Side-chain swaps in an antibody against a UPF0033 domain protein

The target is a UPF0033 domain-containing protein from Gammaproteobacteria: MNDPNQQLPRIAYEEITTHVVTTDVDASGLRCPLPLLRAKQTLRELASGELLRVRATDAGSVRDFYAFAEISGHALEGFCEQDGCYLYLLRKK

The starting binder is an antibody Fv, made of a heavy and a light variable domain: VH: QVQLVQSGAEVKKPGASVKVSCKASGYNFDFFFIHWVRQAPGQGLEWMGYINDDIDRLKYNEKFKGKATMTSDTSASTAYMELSSLRSDDTAVYYCARNSDYDPEVLDYWGQGTTVTVSS VL: DIVMTQSPSTLSASVGDRVTITCKASQSIGDKLAWYQQKPGKAPKLLISDADTLQSGVPSRFSGSGSGTEFTLTISSLQPDDFATYFCQQSEEAPLTFGQGTKLEIK

Structure prediction before any mutation:
Amino acid sequence: MNDPNQQLPRIAYEEITTHVVTTDVDASGLRCPLPLLRAKQTLRELASGELLRVRATDAGSVRDFYAFAEISGHALEGFCEQDGCYLYLLRKK
Amino acid sequence: QVQLVQSGAEVKKPGASVKVSCKASGYNFDFFFIHWVRQAPGQGLEWMGYINDDIDRLKYNEKFKGKATMTSDTSASTAYMELSSLRSDDTAVYYCARNSDYDPEVLDYWGQGTTVTVSS
Amino acid sequence: DIVMTQSPSTLSASVGDRVTITCKASQSIGDKLAWYQQKPGKAPKLLISDADTLQSGVPSRFSGSGSGTEFTLTISSLQPDDFATYFCQQSEEAPLTFGQGTKLEIK
């Protein structure tokens, strides 16, 4: 896998937490790769162009979501890491 | 309610193969791994591996590589484990189990077990 | 592979007793330890995860403690339903490994 820290679409905590999204997934406390599984299932329910925000607390989720976006065609449009919390914005292709 | 129902007991001769099924219900099959665990008569539990086809994750305990083959059919919510080239020391109860909501390596629901007996 | 060693192998006790079962890991596993109960002819049942987190529906007389390499399962007042074999399992890394089991028998 490529180093995800060099290619992540980083945005401010205030921007990602106030972003208007179609749905939220709270994957806090879930060990990897469970945050990814939750996000992927939720994305199945979204229409093309709809937006998902994911919250995770396992640092391994960064690599998982970066790799998932590269392979799936869903766009990772935002990322923030703050105080052990990892936030992702994913747009359904 | 979560349920894992396994196929029935099997009696096999050495050299044969067997395929055990594990049908899941009461939850979203794609969200979880299916693990396989064996228990030889009078003995403890041995982890054999896990599978989740939705994210293409498949891991074997090295001890069982070449002996066990795990597959799944997501549309049928069913996992399978095939044992090949059976020997008498493959006699055991084989369980499927799913992981917990929070940890892929903690097993919160188990199938009833499938007894495989290998005798000449 | 992380080796899990339980003690004792067999424990005889009476209804109402307080019992403690120990599990030792060959290397630190943090708090990544699960406890299972197994009755004859039945599948294991998860009791505790993350060393001390009780699973839903498990009676409060069961408790777990420990971290690193040494862990305990305690039953504060033994009930008839508790006579079974108990296994610890480390959930830190694959391959997942279990202790050899502790058989809890009626005295």

Binder residues carry H: or L: for the heavy or light chain, and target residues have no prefix. Numbering runs sequentially along each chain and follows no antibody scheme. Nothing here has been assayed; the structures and all effects on binding are predictions.

The site includes a loop from G29 to P33, a helical stretch presenting L34, L36, L37, R38, K40, Q41 and R44, and the helical residue D64. It offers a hydrophobic patch of proline and leucines alongside several positive charges. In the starting design, the heavy-chain loops CDR-H1 and CDR-H2 meet P33 and the helical residues, while CDR-H3 and the light chain gather around R31.

The first step is H:S100F, in CDR-H3, where the serine only grazes L34. Predicted affinity is about the same, and the starting design stays. The phenylalanine makes no more of L34 than the serine does, so the added hydrophobic surface apparently finds little to cover.

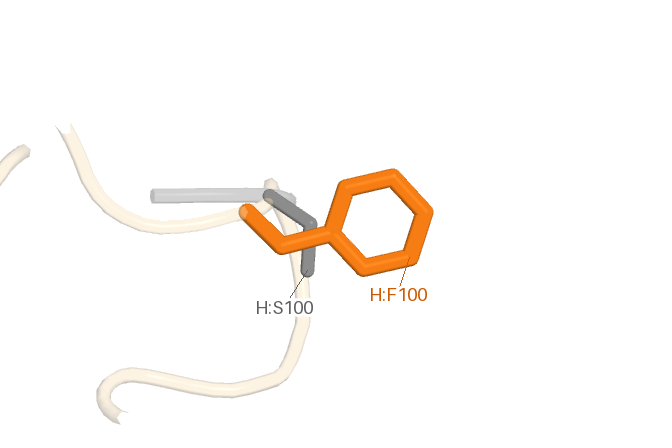
H:S100F is shown with no target residue near enough to draw; in the close-ups, old side chains are gray, new ones orange and target residues blue. Dashes in these pictures mark polar contacts in a single prediction; a bond that most other predictions lack is treated as absent in the text.

Next comes H:F33M, which replaces a CDR-H1 ring resting on P33. The modelled interaction is about as strong as before, and the swap is not kept. The binder adopts a different pose, with the methionine against Q41. Because the whole arrangement changes, this says little about whether methionine could do the ring's job at P33.

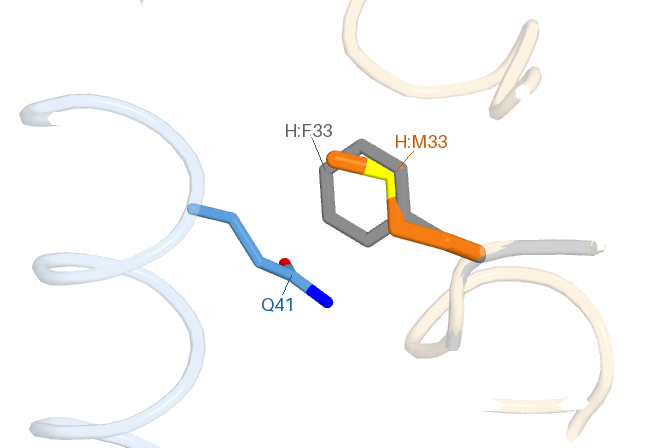
H:F33M is shown with Q41, with the old binder laid onto the new pose.

H:E105P changes a CDR-H3 glutamate that has only marginal contact with R31. The swap is predicted to weaken binding greatly and is dropped. The variant cannot be placed on the target with confidence. Proline restricts the backbone and removes an amide hydrogen, so it may disturb the loop shape that positions its neighbours.

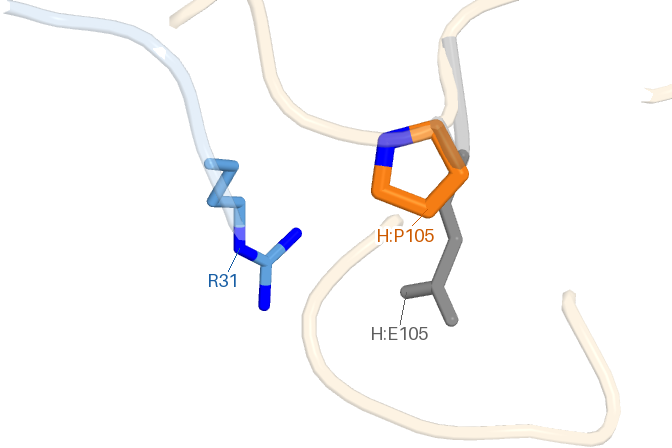
H:E105P is shown with R31, with the variant laid onto the earlier design's pose.

H:D54N + H:D101E alters two aspartates. In CDR-H2, H:D54 lies against K40, makes a backbone hydrogen bond with it and forms a salt bridge with R44. In CDR-H3, H:D101 skims L30, L34 and R38. Predicted affinity hardly moves, so the start remains the best design so far. The pose is different, leaving H:N54 in faint contact with R38 and H:E101 with P33 and L37. With two swaps and a new pose, neither can be judged alone.

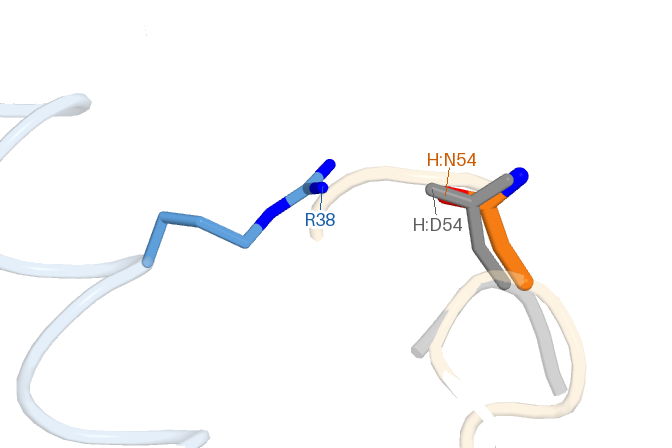
H:D54N is shown with R38, with the old binder superimposed on the new pose.

H:E105L returns to the glutamate at the fringe of R31. The modelled interaction gets stronger, and this becomes the best design so far. The leucine is just as peripheral, and L:K32 loses its packing against R31, so the contacts do not explain the gain. One possibility is that CDR-H3, which also holds H:D101 and H:D103, settles more easily with less negative charge.

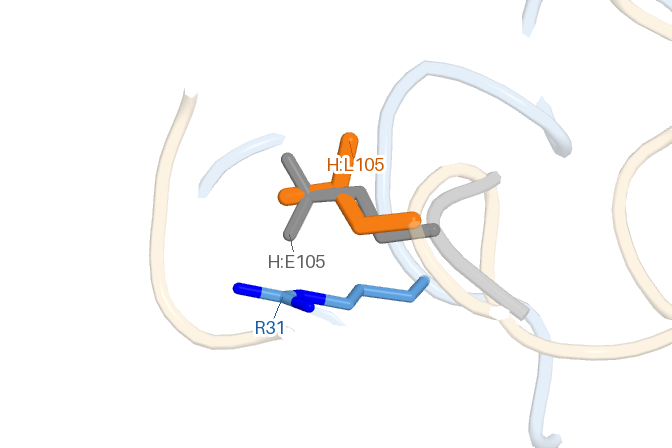
H:E105L is shown beside R31.

On that background comes H:D54E + H:Y102K. Here H:D54 has its contacts with K40 and R44, plus a hydrogen bond to Q41. H:Y102, in CDR-H3, leans on L30 and shares a backbone-to-backbone hydrogen bond with R31. Predicted affinity is higher, and both swaps are carried forward. H:E54 keeps the K40 and R44 contacts, gives up the bond to Q41 and adds packing against L37, while H:K102 reproduces the tyrosine's contacts. Glutamate's extra methylene may let it touch the hydrophobic patch while still pairing with R44, but the gain belongs to the pair, since neither swap is made alone.

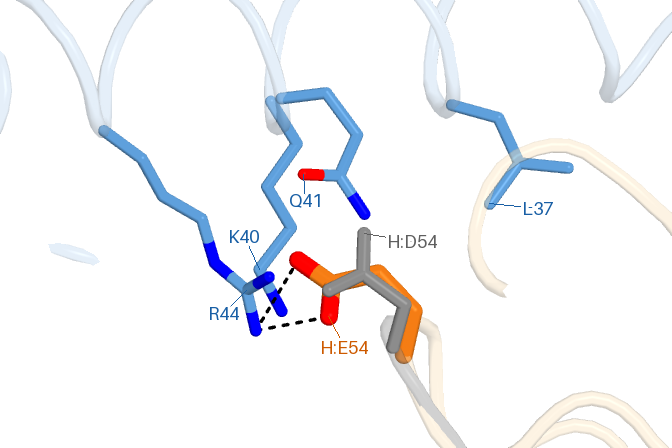
H:D54E is shown among L37, K40, Q41 and R44.

The next swap, H:F31L, replaces a CDR-H1 phenylalanine lying against R38 and Q41. It is predicted to strengthen binding and joins the best design so far. The leucine holds both contacts and also reaches L37, while H:F33 loses a contact it has with L37 in the preceding design. A smaller, branched side chain plausibly fits this part of the helix better than a flat ring does.

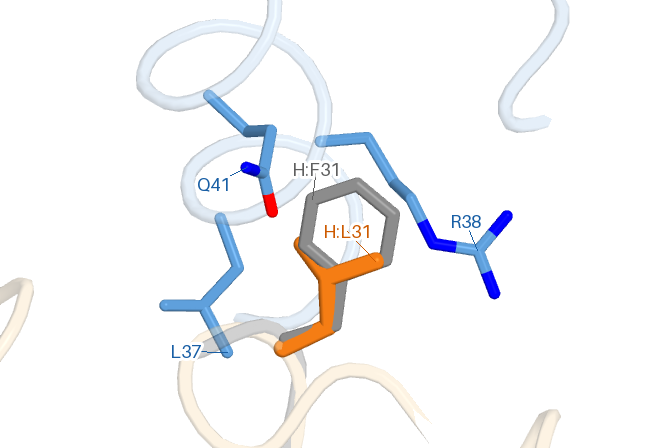
H:F31L is shown with L37, R38 and Q41.

H:I55L moves the branch point of a CDR-H2 side chain nestled against P33, L36 and L37. There is no clear change in predicted affinity, and isoleucine stays. Leucine covers the same residues, although the salt bridge from H:R57 to D64 disappears. The hydrophobic patch seems to accept either aliphatic shape.

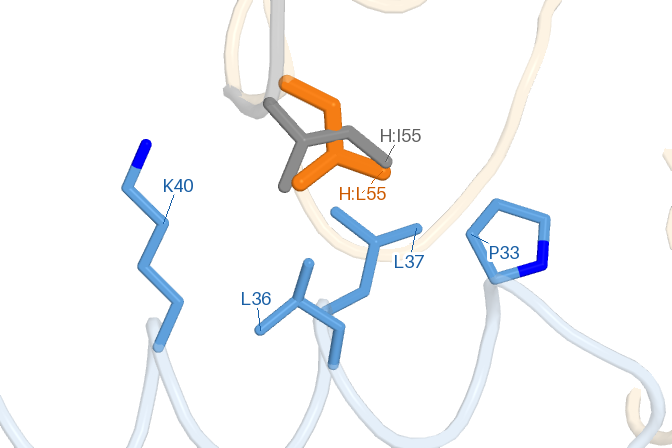
H:I55L is shown with P33, L36, L37 and K40.

With H:L105K, a positive charge replaces the leucine at the edge of R31. The modelled interaction holds about level, and leucine is retained. The lysine sits near the like charge of R31 at no evident cost. Since lysine does about as well as leucine, the earlier gain here probably owes more to removing glutamate than to adding a hydrophobic group. Proline removes the glutamate too, but presumably at too high a price to the backbone.

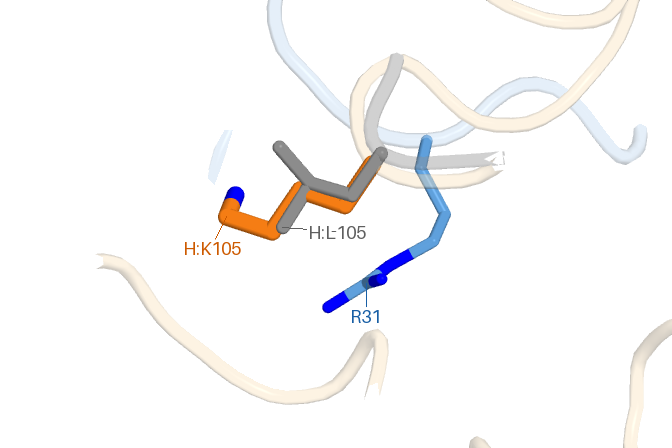
H:L105K is shown next to R31.

H:D103Y + L:K32D changes two residues that press against R31. H:D103 forms a salt bridge with it, whereas L:K32, in CDR-L1, brings a like charge close. Predicted affinity is much lower, and neither swap is kept. H:Y103 still touches R31 and L:D32 makes a new salt bridge with it, but the original bridge is gone, as are the backbone hydrogen bonds from L:S91 and L:E92 to R31. The aspartate at H:103 may hold the arginine where the light chain can bond to it, a job that an acid elsewhere does not seem to take over. Either swap could contribute to the loss, however.

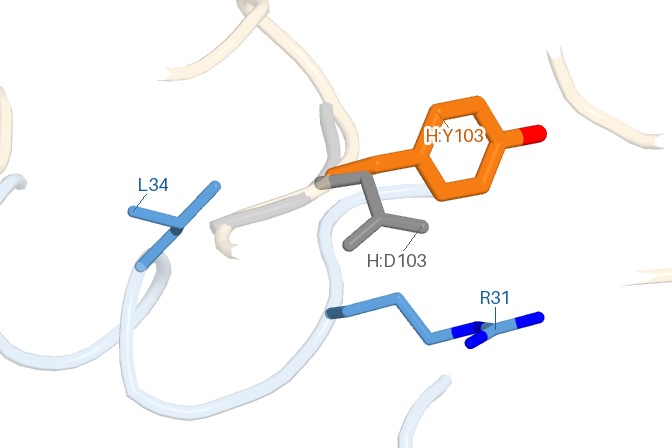
H:D103Y is shown with R31 and L34.

H:I55L + H:K102W revisits the isoleucine on P33, L36 and L37, together with the lysine that touches L30 and bonds to the backbone of R31. The pair leaves predicted binding essentially unchanged and is set aside. H:L55 again covers the patch, and H:W102 keeps the backbone bond without the packing on L30. Elsewhere, H:D30 and H:E54 gain hydrogen bonds to Q41, while the salt bridges from H:D30 to R44 and from H:R57 to D64 are lost, changes that may offset one another. Tyrosine, lysine and tryptophan all make the same backbone bond, which suggests why H:102 accommodates such different side chains.

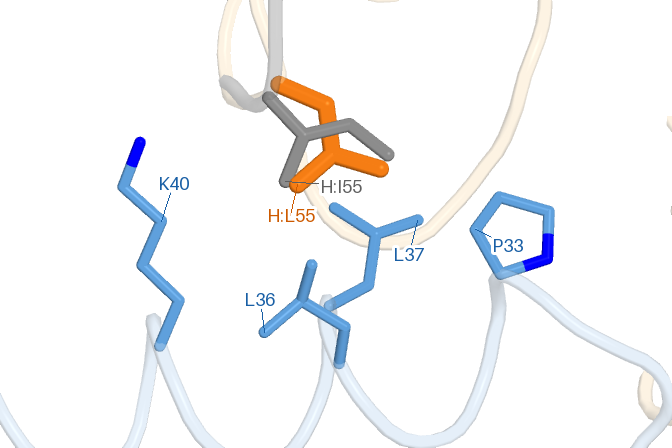
H:I55L, one swap of the pair, is shown with P33, L36, L37 and K40.

In H:N52I + H:D103Y, the swaps fall on a CDR-H2 asparagine resting against L37 and on the aspartate that lies against R31 and pairs with its charge. The modelled interaction gets far weaker, so the best design so far stands. The pose shifts, with H:I52 meeting P33 and H:Y103 merely brushing L34. Both H:L31 and H:E54 come off L37, H:E54 trades its backbone hydrogen bond with K40 for a salt bridge, and H:R57 ends up near the positive R63. Both variants containing H:D103Y suffer large predicted losses, which points to that swap as the likely cause, though it is never tested alone.

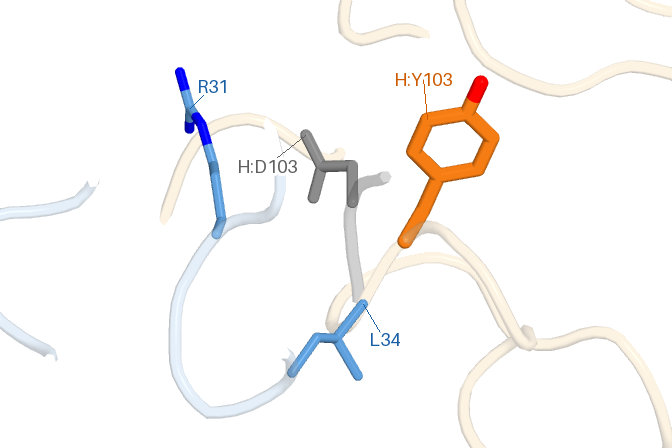
H:D103Y, as paired with H:N52I, is shown with R31 and L34.

H:D101P puts a proline in place of the CDR-H3 aspartate that lightly contacts L30, L34 and R38. Predicted affinity stays much the same, and the aspartate remains. Proline makes the same faint contacts. The contrast with H:E105P suggests that tolerance for proline depends on the local backbone, even within one loop.

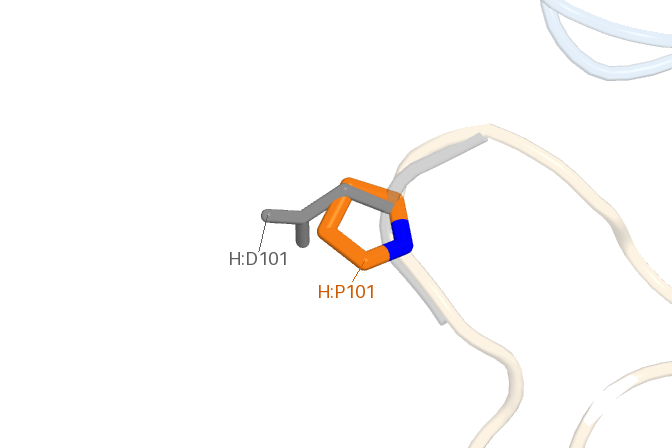
H:D101P is shown with no target residue close enough to draw.

H:F32V shrinks a CDR-H1 residue that has only a glancing contact with L37. Binding is predicted to weaken, and the phenylalanine is kept. Valine has equally little contact with L37, and the neighbouring H:F33 even gains packing there, so the interface offers no clear explanation. The larger ring may support the antibody's own loop structure.

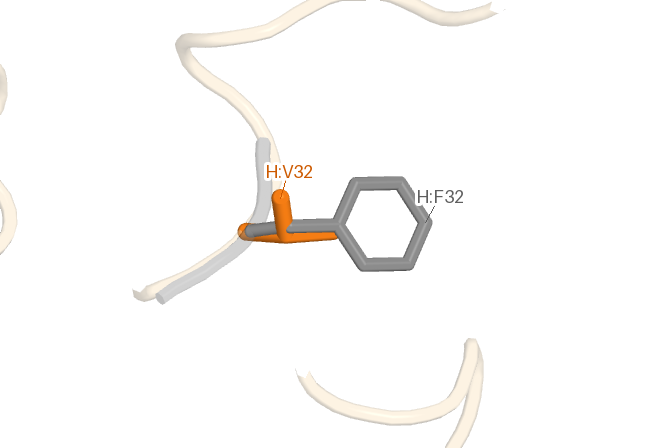
H:F32V is shown without target residues, none being near enough to draw.

H:R57I replaces a CDR-H2 arginine that lies on P33 and forms a salt bridge with D64. The modelled interaction is neither clearly stronger nor weaker, and the swap is not adopted. Isoleucine loses the bridge and scarcely reaches P33, while H:F33 gains packing on L37. As with the H:I55L variants, the bridge to D64 appears dispensable, perhaps because pairing the charges only just repays the cost of taking them out of water.

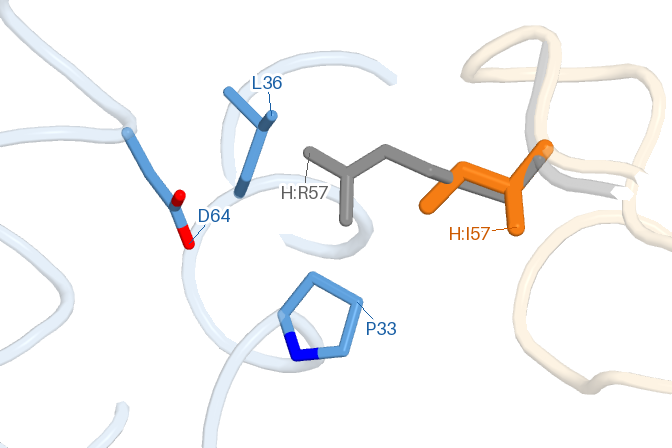
H:R57I is shown with P33, L36 and D64.

The best design overall carries H:F31L + H:D54E + H:Y102K + H:E105L. Its predicted affinity is much higher than that of the start, and its interface is modelled with confidence.

Its sequence is: VH: QVQLVQSGAEVKKPGASVKVSCKASGYNFDLFFIHWVRQAPGQGLEWMGYINDEIDRLKYNEKFKGKATMTSDTSASTAYMELSSLRSDDTAVYYCARNSDKDPLVLDYWGQGTTVTVSS VL: DIVMTQSPSTLSASVGDRVTITCKASQSIGDKLAWYQQKPGKAPKLLISDADTLQSGVPSRFSGSGSGTEFTLTISSLQPDDFATYFCQQSEEAPLTFGQGTKLEIK

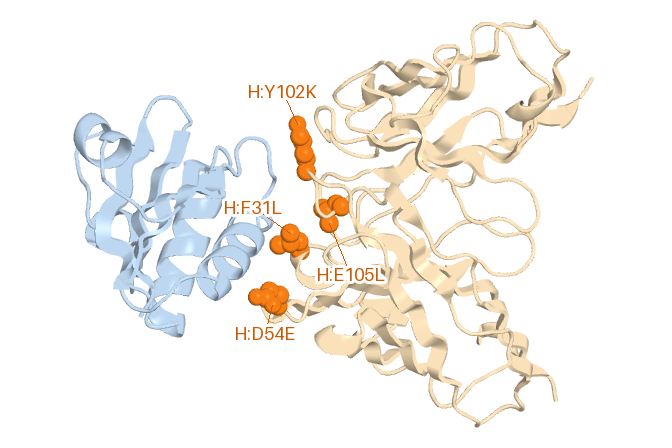
The whole final complex is shown with the target pale blue, the binder pale orange and the side chains that differ from the start as orange spheres.

Against this target, the predictions favor a binder that surrounds R31 and covers the hydrophobic patch beside it. At R31, that means an aspartate at H:103 for the salt bridge, supported by backbone hydrogen bonds from H:102, L:S91 and L:E92, with H:P104 lying across R31, P33 and L34. On the patch, they favor medium-sized aliphatic side chains, leucine at H:31 and isoleucine or leucine at H:55, accompanied by H:F33 on P33 and H:N52 on L37. Farther along the helix, H:N28 hydrogen-bonds to Q41 and the acids at H:30 and H:54 meet R44, with glutamate at H:54 favored in combination with lysine at H:102.

Positions with little direct contact matter too: the predictions prefer leucine or lysine to glutamate at H:105, and phenylalanine to valine at H:32. They show little benefit from extra bulk at H:100 or from the salt bridge to D64. What they disfavor most is proline at H:105 and the combinations that replace the aspartate at H:103 with tyrosine, even when another acid is offered to R31.